Researcher: The binder covers a patch of strands and neighbouring loops on a DUF3224 domain-containing protein from Kutzneria.

The target sequence is: MSTFRYTRWDEKTVAEAEGGPKVAHADVDFVYEGPLTGESRAQLLLHYRPDGTGTFVGYELLTGSFDGEPGSFVLAHNGTFDADGIESTFEIRSGTEVRGAGGYKSGPSQEVPYTITSR

The starting minibinder, 68 residues long, is: DREERELRMIENIIKLVKKYYPDAEFVIEDDGLYVVFEDGEEVLLPRSFFSDMGAFFPVLSKIAEKRR

Structure prediction before any mutation:
Amino acid sequence: MSTFRYTRWDEKTVAEAEGGPKVAHADVDFVYEGPLTGESRAQLLLHYRPDGTGTFVGYELLTGSFDGEPGSFVLAHNGTFDADGIESTFEIRSGTEVRGAGGYKSGPSQEVPYTITSR
Amino acid sequence: DREERELRMIENIIKLVKKYYPDAEFVIEDDGLYVVFEDGEEVLLPRSFFSDMGAFFPVLSKIAEKRR
Repeated sequence: MSTFRYTRWDEKTVAEAEGGPKVAHADVDFVYEGPLTGESRAQLLLHYRPDGTGTFVGYELLTGSFDGEPGSFVLAHNGTFDADGIESTFEIRSGTEVRGAGGYKSGPSQEVPYTITSR
Repeated sequence: DREERELRMIENIIKLVKKYYPDAEFVIEDDGLYVVFEDGEEVLLPRSFFSDMGAFFPVLSKIAEKRR
């Protein structure tokens, strides 16, 4: 039951070299169920290699709850995308504190399962 | 080149889809990617689908919806 899905994906090229790498920015909305619950908005910077695979980093602001505690939480992402799908690990922050960490790997469903790996 | 980058994205999506549908065939046309199954069923992933990294999230669920 720990899942998320995106509801909006707005991506634009920031810079690119012909036949070379591309940097893009994605402005994305997510909805979460489970230990993370609520709605979020993320800003991702994407590095596309010439072969269409790549990596991303970014910050996501979730409004809702973490383990039942209501509030605003920042997820700090470091991820990859390739022919195996999309993966990310993230740190969960609130105020000045790190509250936990988690990750996901995309799969066959729009509802992407995620795990919390530490608290 | 934007068209070449789109082709690379399509190729990566094909590899991903093959993990879940290893016997499917793929035909690239001007309107998108046709995924062709052993029973002759075809699923079209429109060309606009391959512009963004976000496509990696919905592609498998799109195919599953058409095959239910």

How do they meet?

Modeller: The binder's first helix runs past target Glu16, Asp51 and Asp84, while its second sets Met53 and Phe57 against a hydrophobic surface that includes target Trp9 and Ile86. All structures and binding outcomes here are predictions, with no experiment behind them.

Researcher: In the first trial, binder Phe56, resting against target Asp82 and Ile86, becomes tyrosine. Is Phe56Tyr expected to increase affinity?

Modeller: No change is expected, so the starting sequence remains the working design. Tyrosine reaches target Phe81 and hydrogen-bonds to the Gly52 backbone, apparently without net benefit.

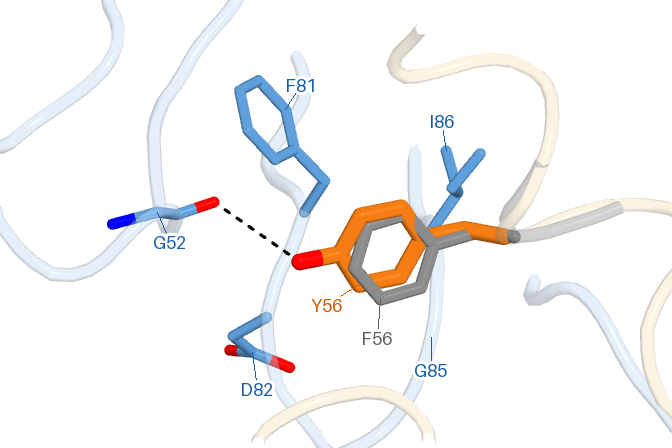
Phe56Tyr near target Gly52, Phe81 and Ile86, with the old side chain gray, the new one orange and target residues blue. These views use one predicted model apiece and draw its polar contacts as dashes; the text goes by what most predictions agree on, which may be fewer bonds.

Researcher: Binder Leu60 leans on target Pro108. Is Leu60Met a good or bad idea for binding?

Modeller: Neither, really. Predicted binding holds steady, and leucine stays. Methionine touches the same proline, probably serving as a similar hydrophobic cover.

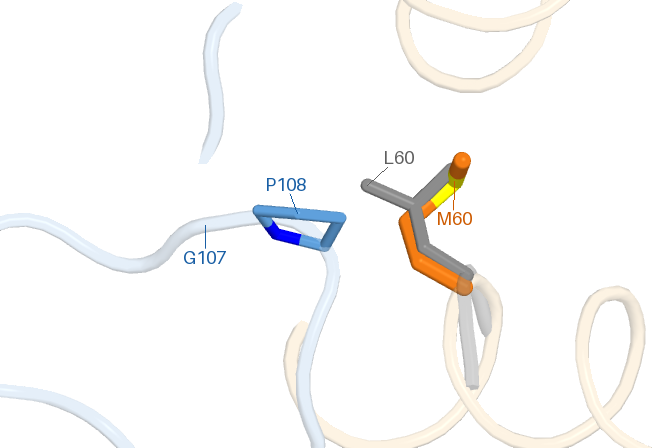
Leu60Met beside target Gly107 and Pro108.

Researcher: Binder Asp52, in a loop, touches target Trp9 and the similarly charged Glu11. Does the binder attach better after Asp52Asn?

Modeller: No, it is predicted to attach about as before, so aspartate stays. Asparagine keeps both contacts without the charge, suggesting that the repulsion costs little.

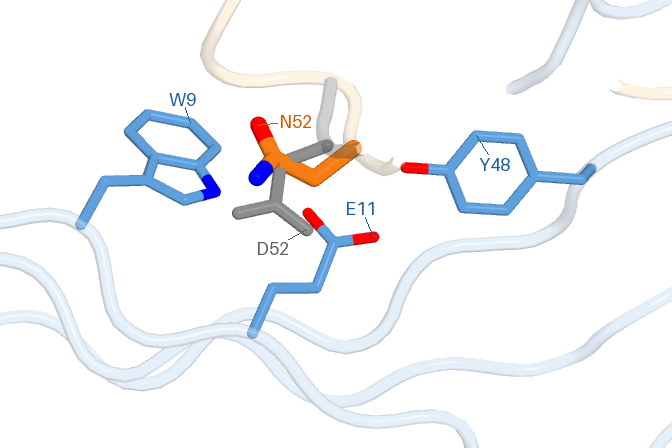
Asp52Asn beside target Trp9, Glu11 and Tyr48.

Researcher: Asn12, in the binder's first helix, hydrogen-bonds to the backbone of target Asp51. Should I prioritize Asn12Leu?

Modeller: Yes, predicted binding rises, and Leu12 enters the working design. It trades that bond for contact with target Gly52, Thr53 and Ala83. These small residues probably leave room for a nonpolar side chain to settle.

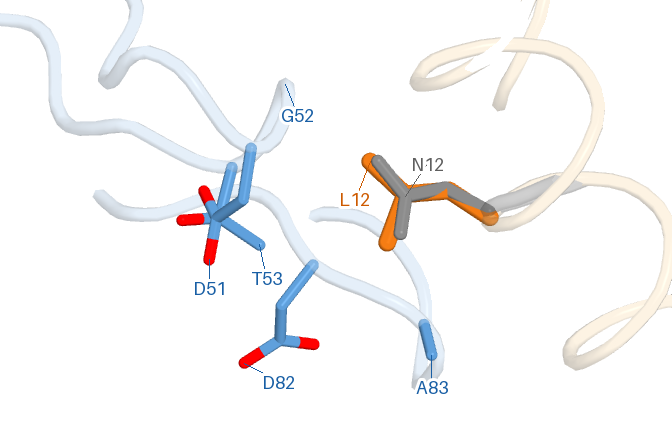
Asn12Leu among target Asp51, Gly52, Thr53 and Ala83.

Researcher: Binder Phe56 now lies against target Gly85 and Ile86. Is Phe56Thr expected to increase affinity?

Modeller: No, a decrease is expected. Threonine retains only the Ile86 contact and is probably too short to fill the ring's space.

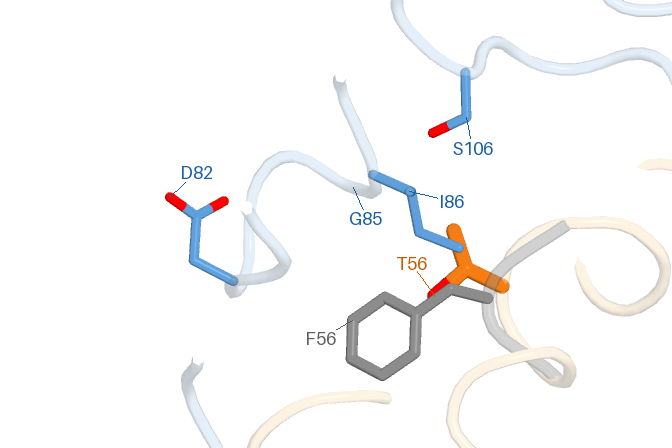
Phe56Thr near target Gly85 and Ile86.

Researcher: Binder Lys19 forms a salt bridge with target Asp84, and binder Gly54 just grazes target Tyr6, Trp9 and Glu11. Lys19Trp with Gly54Glu: good idea or bad?

Modeller: Bad idea; predicted binding drops sharply. No reliable bound arrangement emerges, so there are no new contacts to interpret. Losing the salt bridge or crowding an acid against target Glu11 could each contribute.

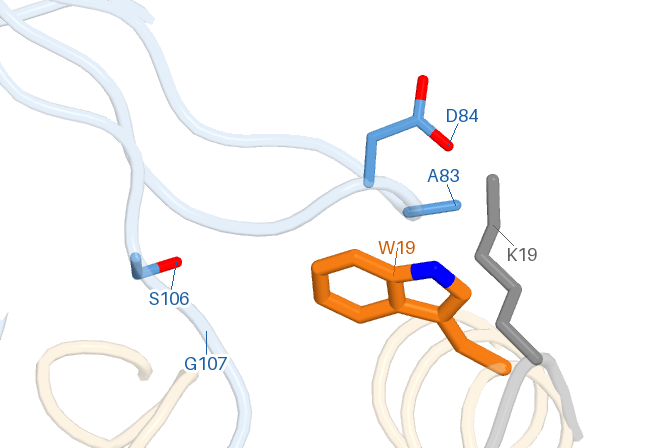
Lys19Trp near target Ala83 and Asp84, with the variant laid onto the earlier design's pose.

Researcher: Binder Asp52 meets target Trp9 and Glu11, while binder Leu60 covers target Pro108. Does the binder attach better with Asp52Gly and Leu60Gln together?

Modeller: No, it is predicted to attach less well. Glycine makes little contact, and glutamine leaves the proline to hydrogen-bond with target Ser106 and the Gly107 backbone. Lost packing may outweigh those bonds, but neither mutation can be blamed alone.

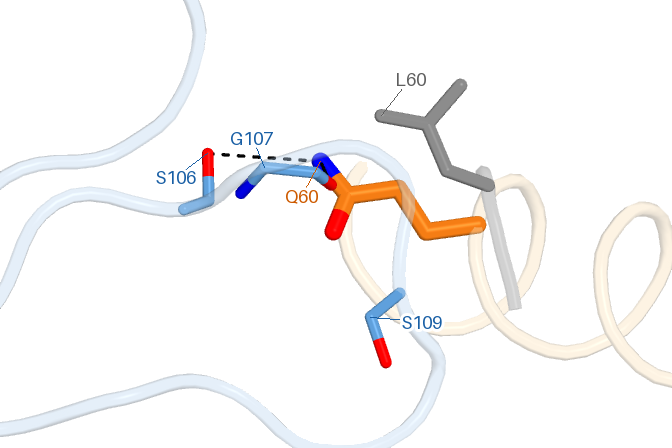
Leu60Gln near target Ser106 and Gly107, with the old binder laid onto the new pose.

Researcher: The working design carries Leu12, with its Phe56 against target Gly85 and Ile86. Should I prioritize Phe56Tyr in this background?

Modeller: Yes, modelled binding rises, and Tyr56 is carried forward. It keeps both contacts and adds target Phe81 and Asp82. Since the same mutation is neutral alongside Asn12, Leu12 may shift how the binder sits so that tyrosine fits better.

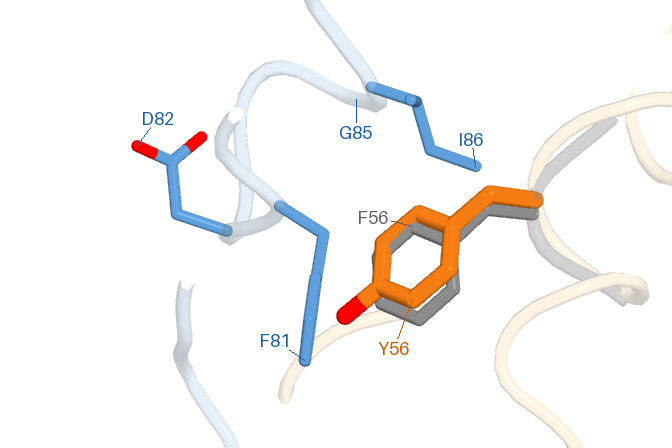
Phe56Tyr among target Phe81, Asp82, Gly85 and Ile86.

Researcher: Binder Asp1 only brushes target Glu16. Binder Arg5 forms a salt bridge with that glutamate, hydrogen-bonds to the target backbone at Ala17 and Gly20, and lies against positively charged Lys22. Is Asp1Ser with Arg5Trp expected to increase affinity?

Modeller: Yes, an increase is expected, and both join the working design. Ser1 hydrogen-bonds through its backbone to target Glu16. Trp5 also bonds to Glu16 and spreads across target Gly20, Pro21, Lys22, Tyr48 and Arg49. Broader packing and less charge repulsion plausibly help, though the two mutations' shares are unknown.

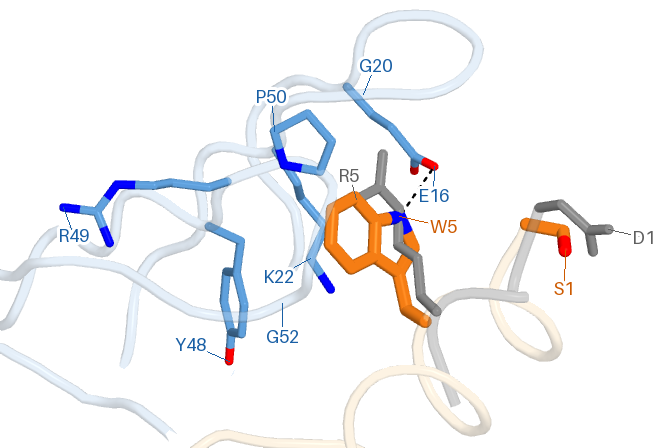
Arg5Trp and Asp1Ser near target Glu16, Gly20, Lys22, Tyr48 and Arg49.

Researcher: Leu16, in the binder's first helix, touches target Asp84. Is Leu16Met a good or bad idea?

Modeller: Bad idea; predicted binding falls steeply. Methionine meets target Ala83 instead, while binder Trp5 loses some packing and binder Pro58 leaves target Tyr6. Branched leucine may help seat the whole binder, though the local change hardly explains so large a loss.

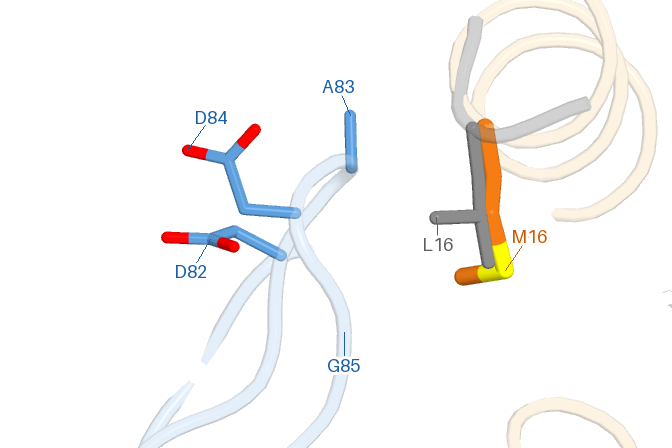
Leu16Met beside target Ala83 and Asp84.

Researcher: Binder Tyr56 nestles among target Phe81, Asp82, Gly85 and Ile86. Does the binder attach better after Tyr56Trp?

Modeller: No, it is predicted to attach far less well. Tryptophan touches the same residues, so the contacts don't explain the result. Its double ring may simply fit poorly.

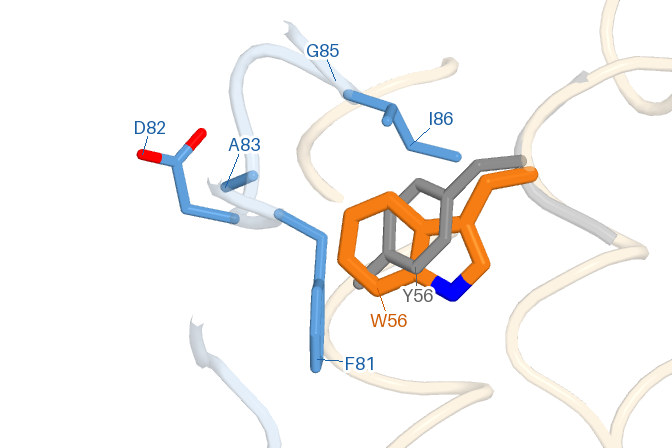
Tyr56Trp among target Phe81, Asp82, Gly85 and Ile86.

Researcher: Gly54, early in the binder's second helix, now hydrogen-bonds through its backbone to target Tyr6. Should I prioritize Gly54Asn?

Modeller: No, deprioritize it; predicted binding falls greatly. Asparagine touches target Trp9, and the backbone bond switches to Glu11. Distant binder Trp5 also loses contacts, suggesting that a side chain here displaces the binder.

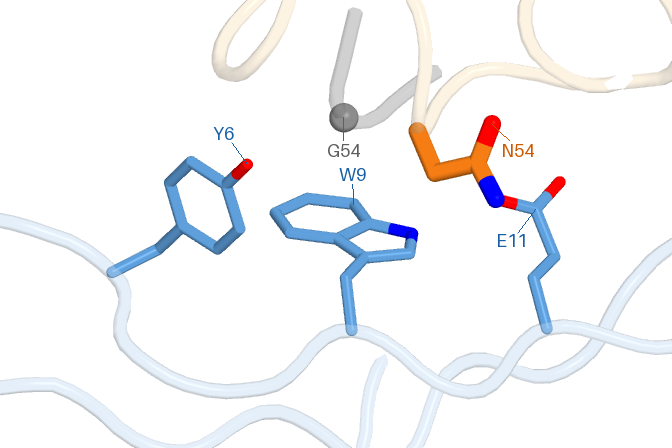
Gly54Asn beside target Tyr6, Trp9 and Glu11.

Researcher: Binder Leu60 still rests on target Pro108. Is Leu60Tyr expected to increase affinity?

Modeller: No, a large decrease is expected. Tyrosine touches target Gly107 as well as Pro108, so the contacts offer no clear cause. Given that methionine is tolerated, this loop may accept a flexible chain more readily than a bulky ring.

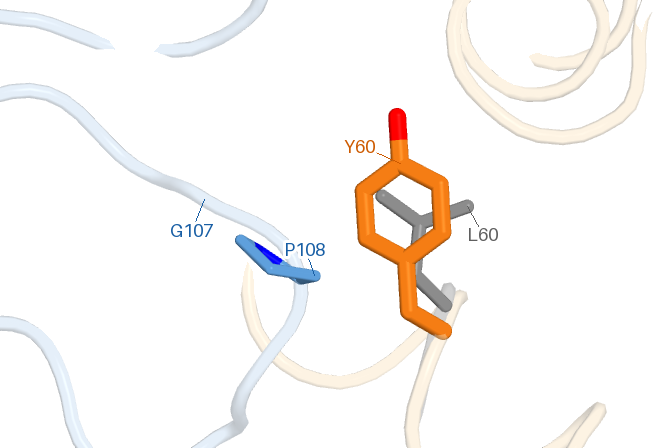
Leu60Tyr beside target Gly107 and Pro108.

Researcher: Binder Lys15 touches target Ala83, and binder Tyr56 contacts target Phe81, Asp82, Gly85 and Ile86. Lys15Asp with Tyr56Gly: good idea or bad?

Modeller: Bad idea; modelled binding drops heavily, and the binder's placement becomes uncertain. Glycine removes the ring and may loosen the helix, while aspartate adds negative charge near an acidic target loop. This trial cannot separate those possibilities.

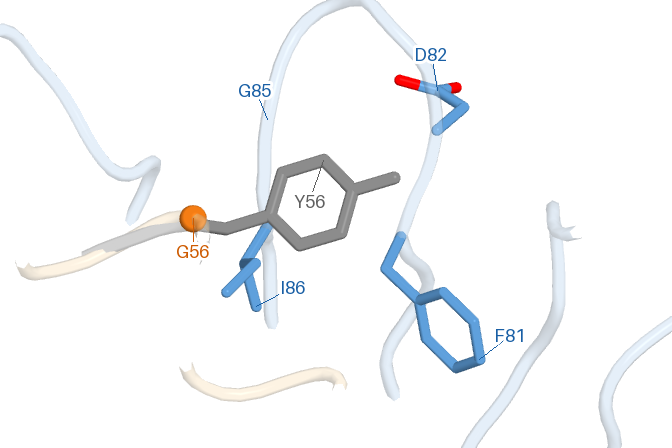
Tyr56Gly with target Phe81, Asp82, Gly85 and Ile86.

Researcher: Binder Pro58 lies against target Tyr6, and binder Ser61 shares a backbone hydrogen bond with target Pro108. Does the binder attach better with Pro58Tyr and Ser61Asn?

Modeller: No, it is predicted to attach less well. Tyrosine adds contact with target Trp9, and asparagine bonds to target Gln110, but the Pro108 bond disappears. Binder Phe57 also loses target Tyr104 and Ser106, so the pair may unsettle the second helix.

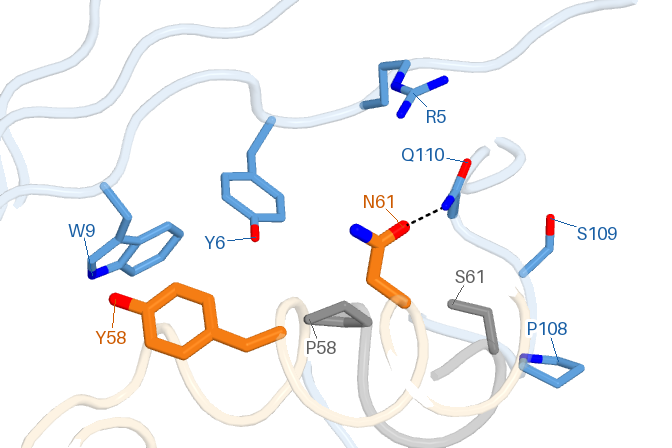
Ser61Asn and Pro58Tyr near target Tyr6, Trp9, Pro108 and Gln110.

Researcher: Binder Gly54 has its backbone bond to target Tyr6. Should I prioritize Gly54Phe?

Modeller: No, deprioritize it; predicted binding falls sharply. The ring meets target Trp9, but the Tyr6 bond goes and binder Trp5 again loses contacts. With polar asparagine faring similarly, lack of room is the likely cause.

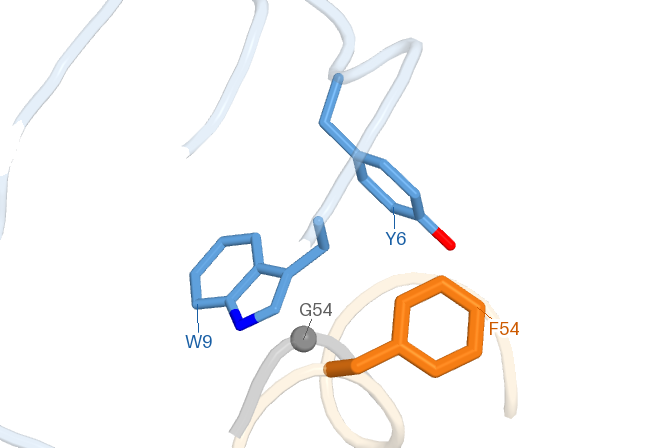
Gly54Phe beside target Tyr6 and Trp9.

Researcher: Which design comes out best overall?

Modeller: The one carrying Asp1Ser, Arg5Trp, Asn12Leu and Phe56Tyr. Its interface is confidently modelled, and its predicted binding is far better than at the start.

Its sequence is: SREEWELRMIELIIKLVKKYYPDAEFVIEDDGLYVVFEDGEEVLLPRSFFSDMGAYFPVLSKIAEKRR

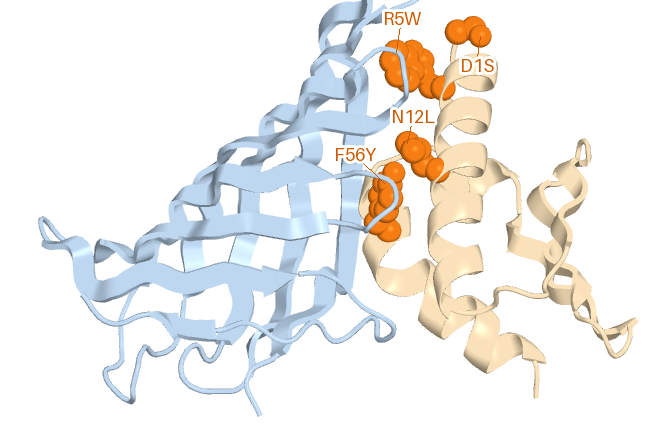
The final complex, with the target pale blue, the binder pale orange and side chains that differ from the start as orange spheres.

Researcher: What does this target want from a binder?

Modeller: The predictions favor a closely fitted, mostly hydrophobic interface. Binder Met53 and Phe57 cover the surface around target Trp9 and Ile86, although no trial varies them. The first helix does best with Ser1 and Trp5 together near target Glu16, nonpolar Leu12 against target Gly52, Thr53 and Ala83, and branched Leu16 beside target Asp84, which also forms a salt bridge with binder Lys19.

In the binder's second helix, they favor glycine at 54, tyrosine at 56 once Leu12 is present, and leucine or methionine at 60. They argue against methionine at 16, a side chain at 54, a much smaller or larger residue at 56, and tyrosine at 60. Neutralizing binder Asp52 brings no predicted gain, and new contacts tend not to help when established ones are lost in exchange.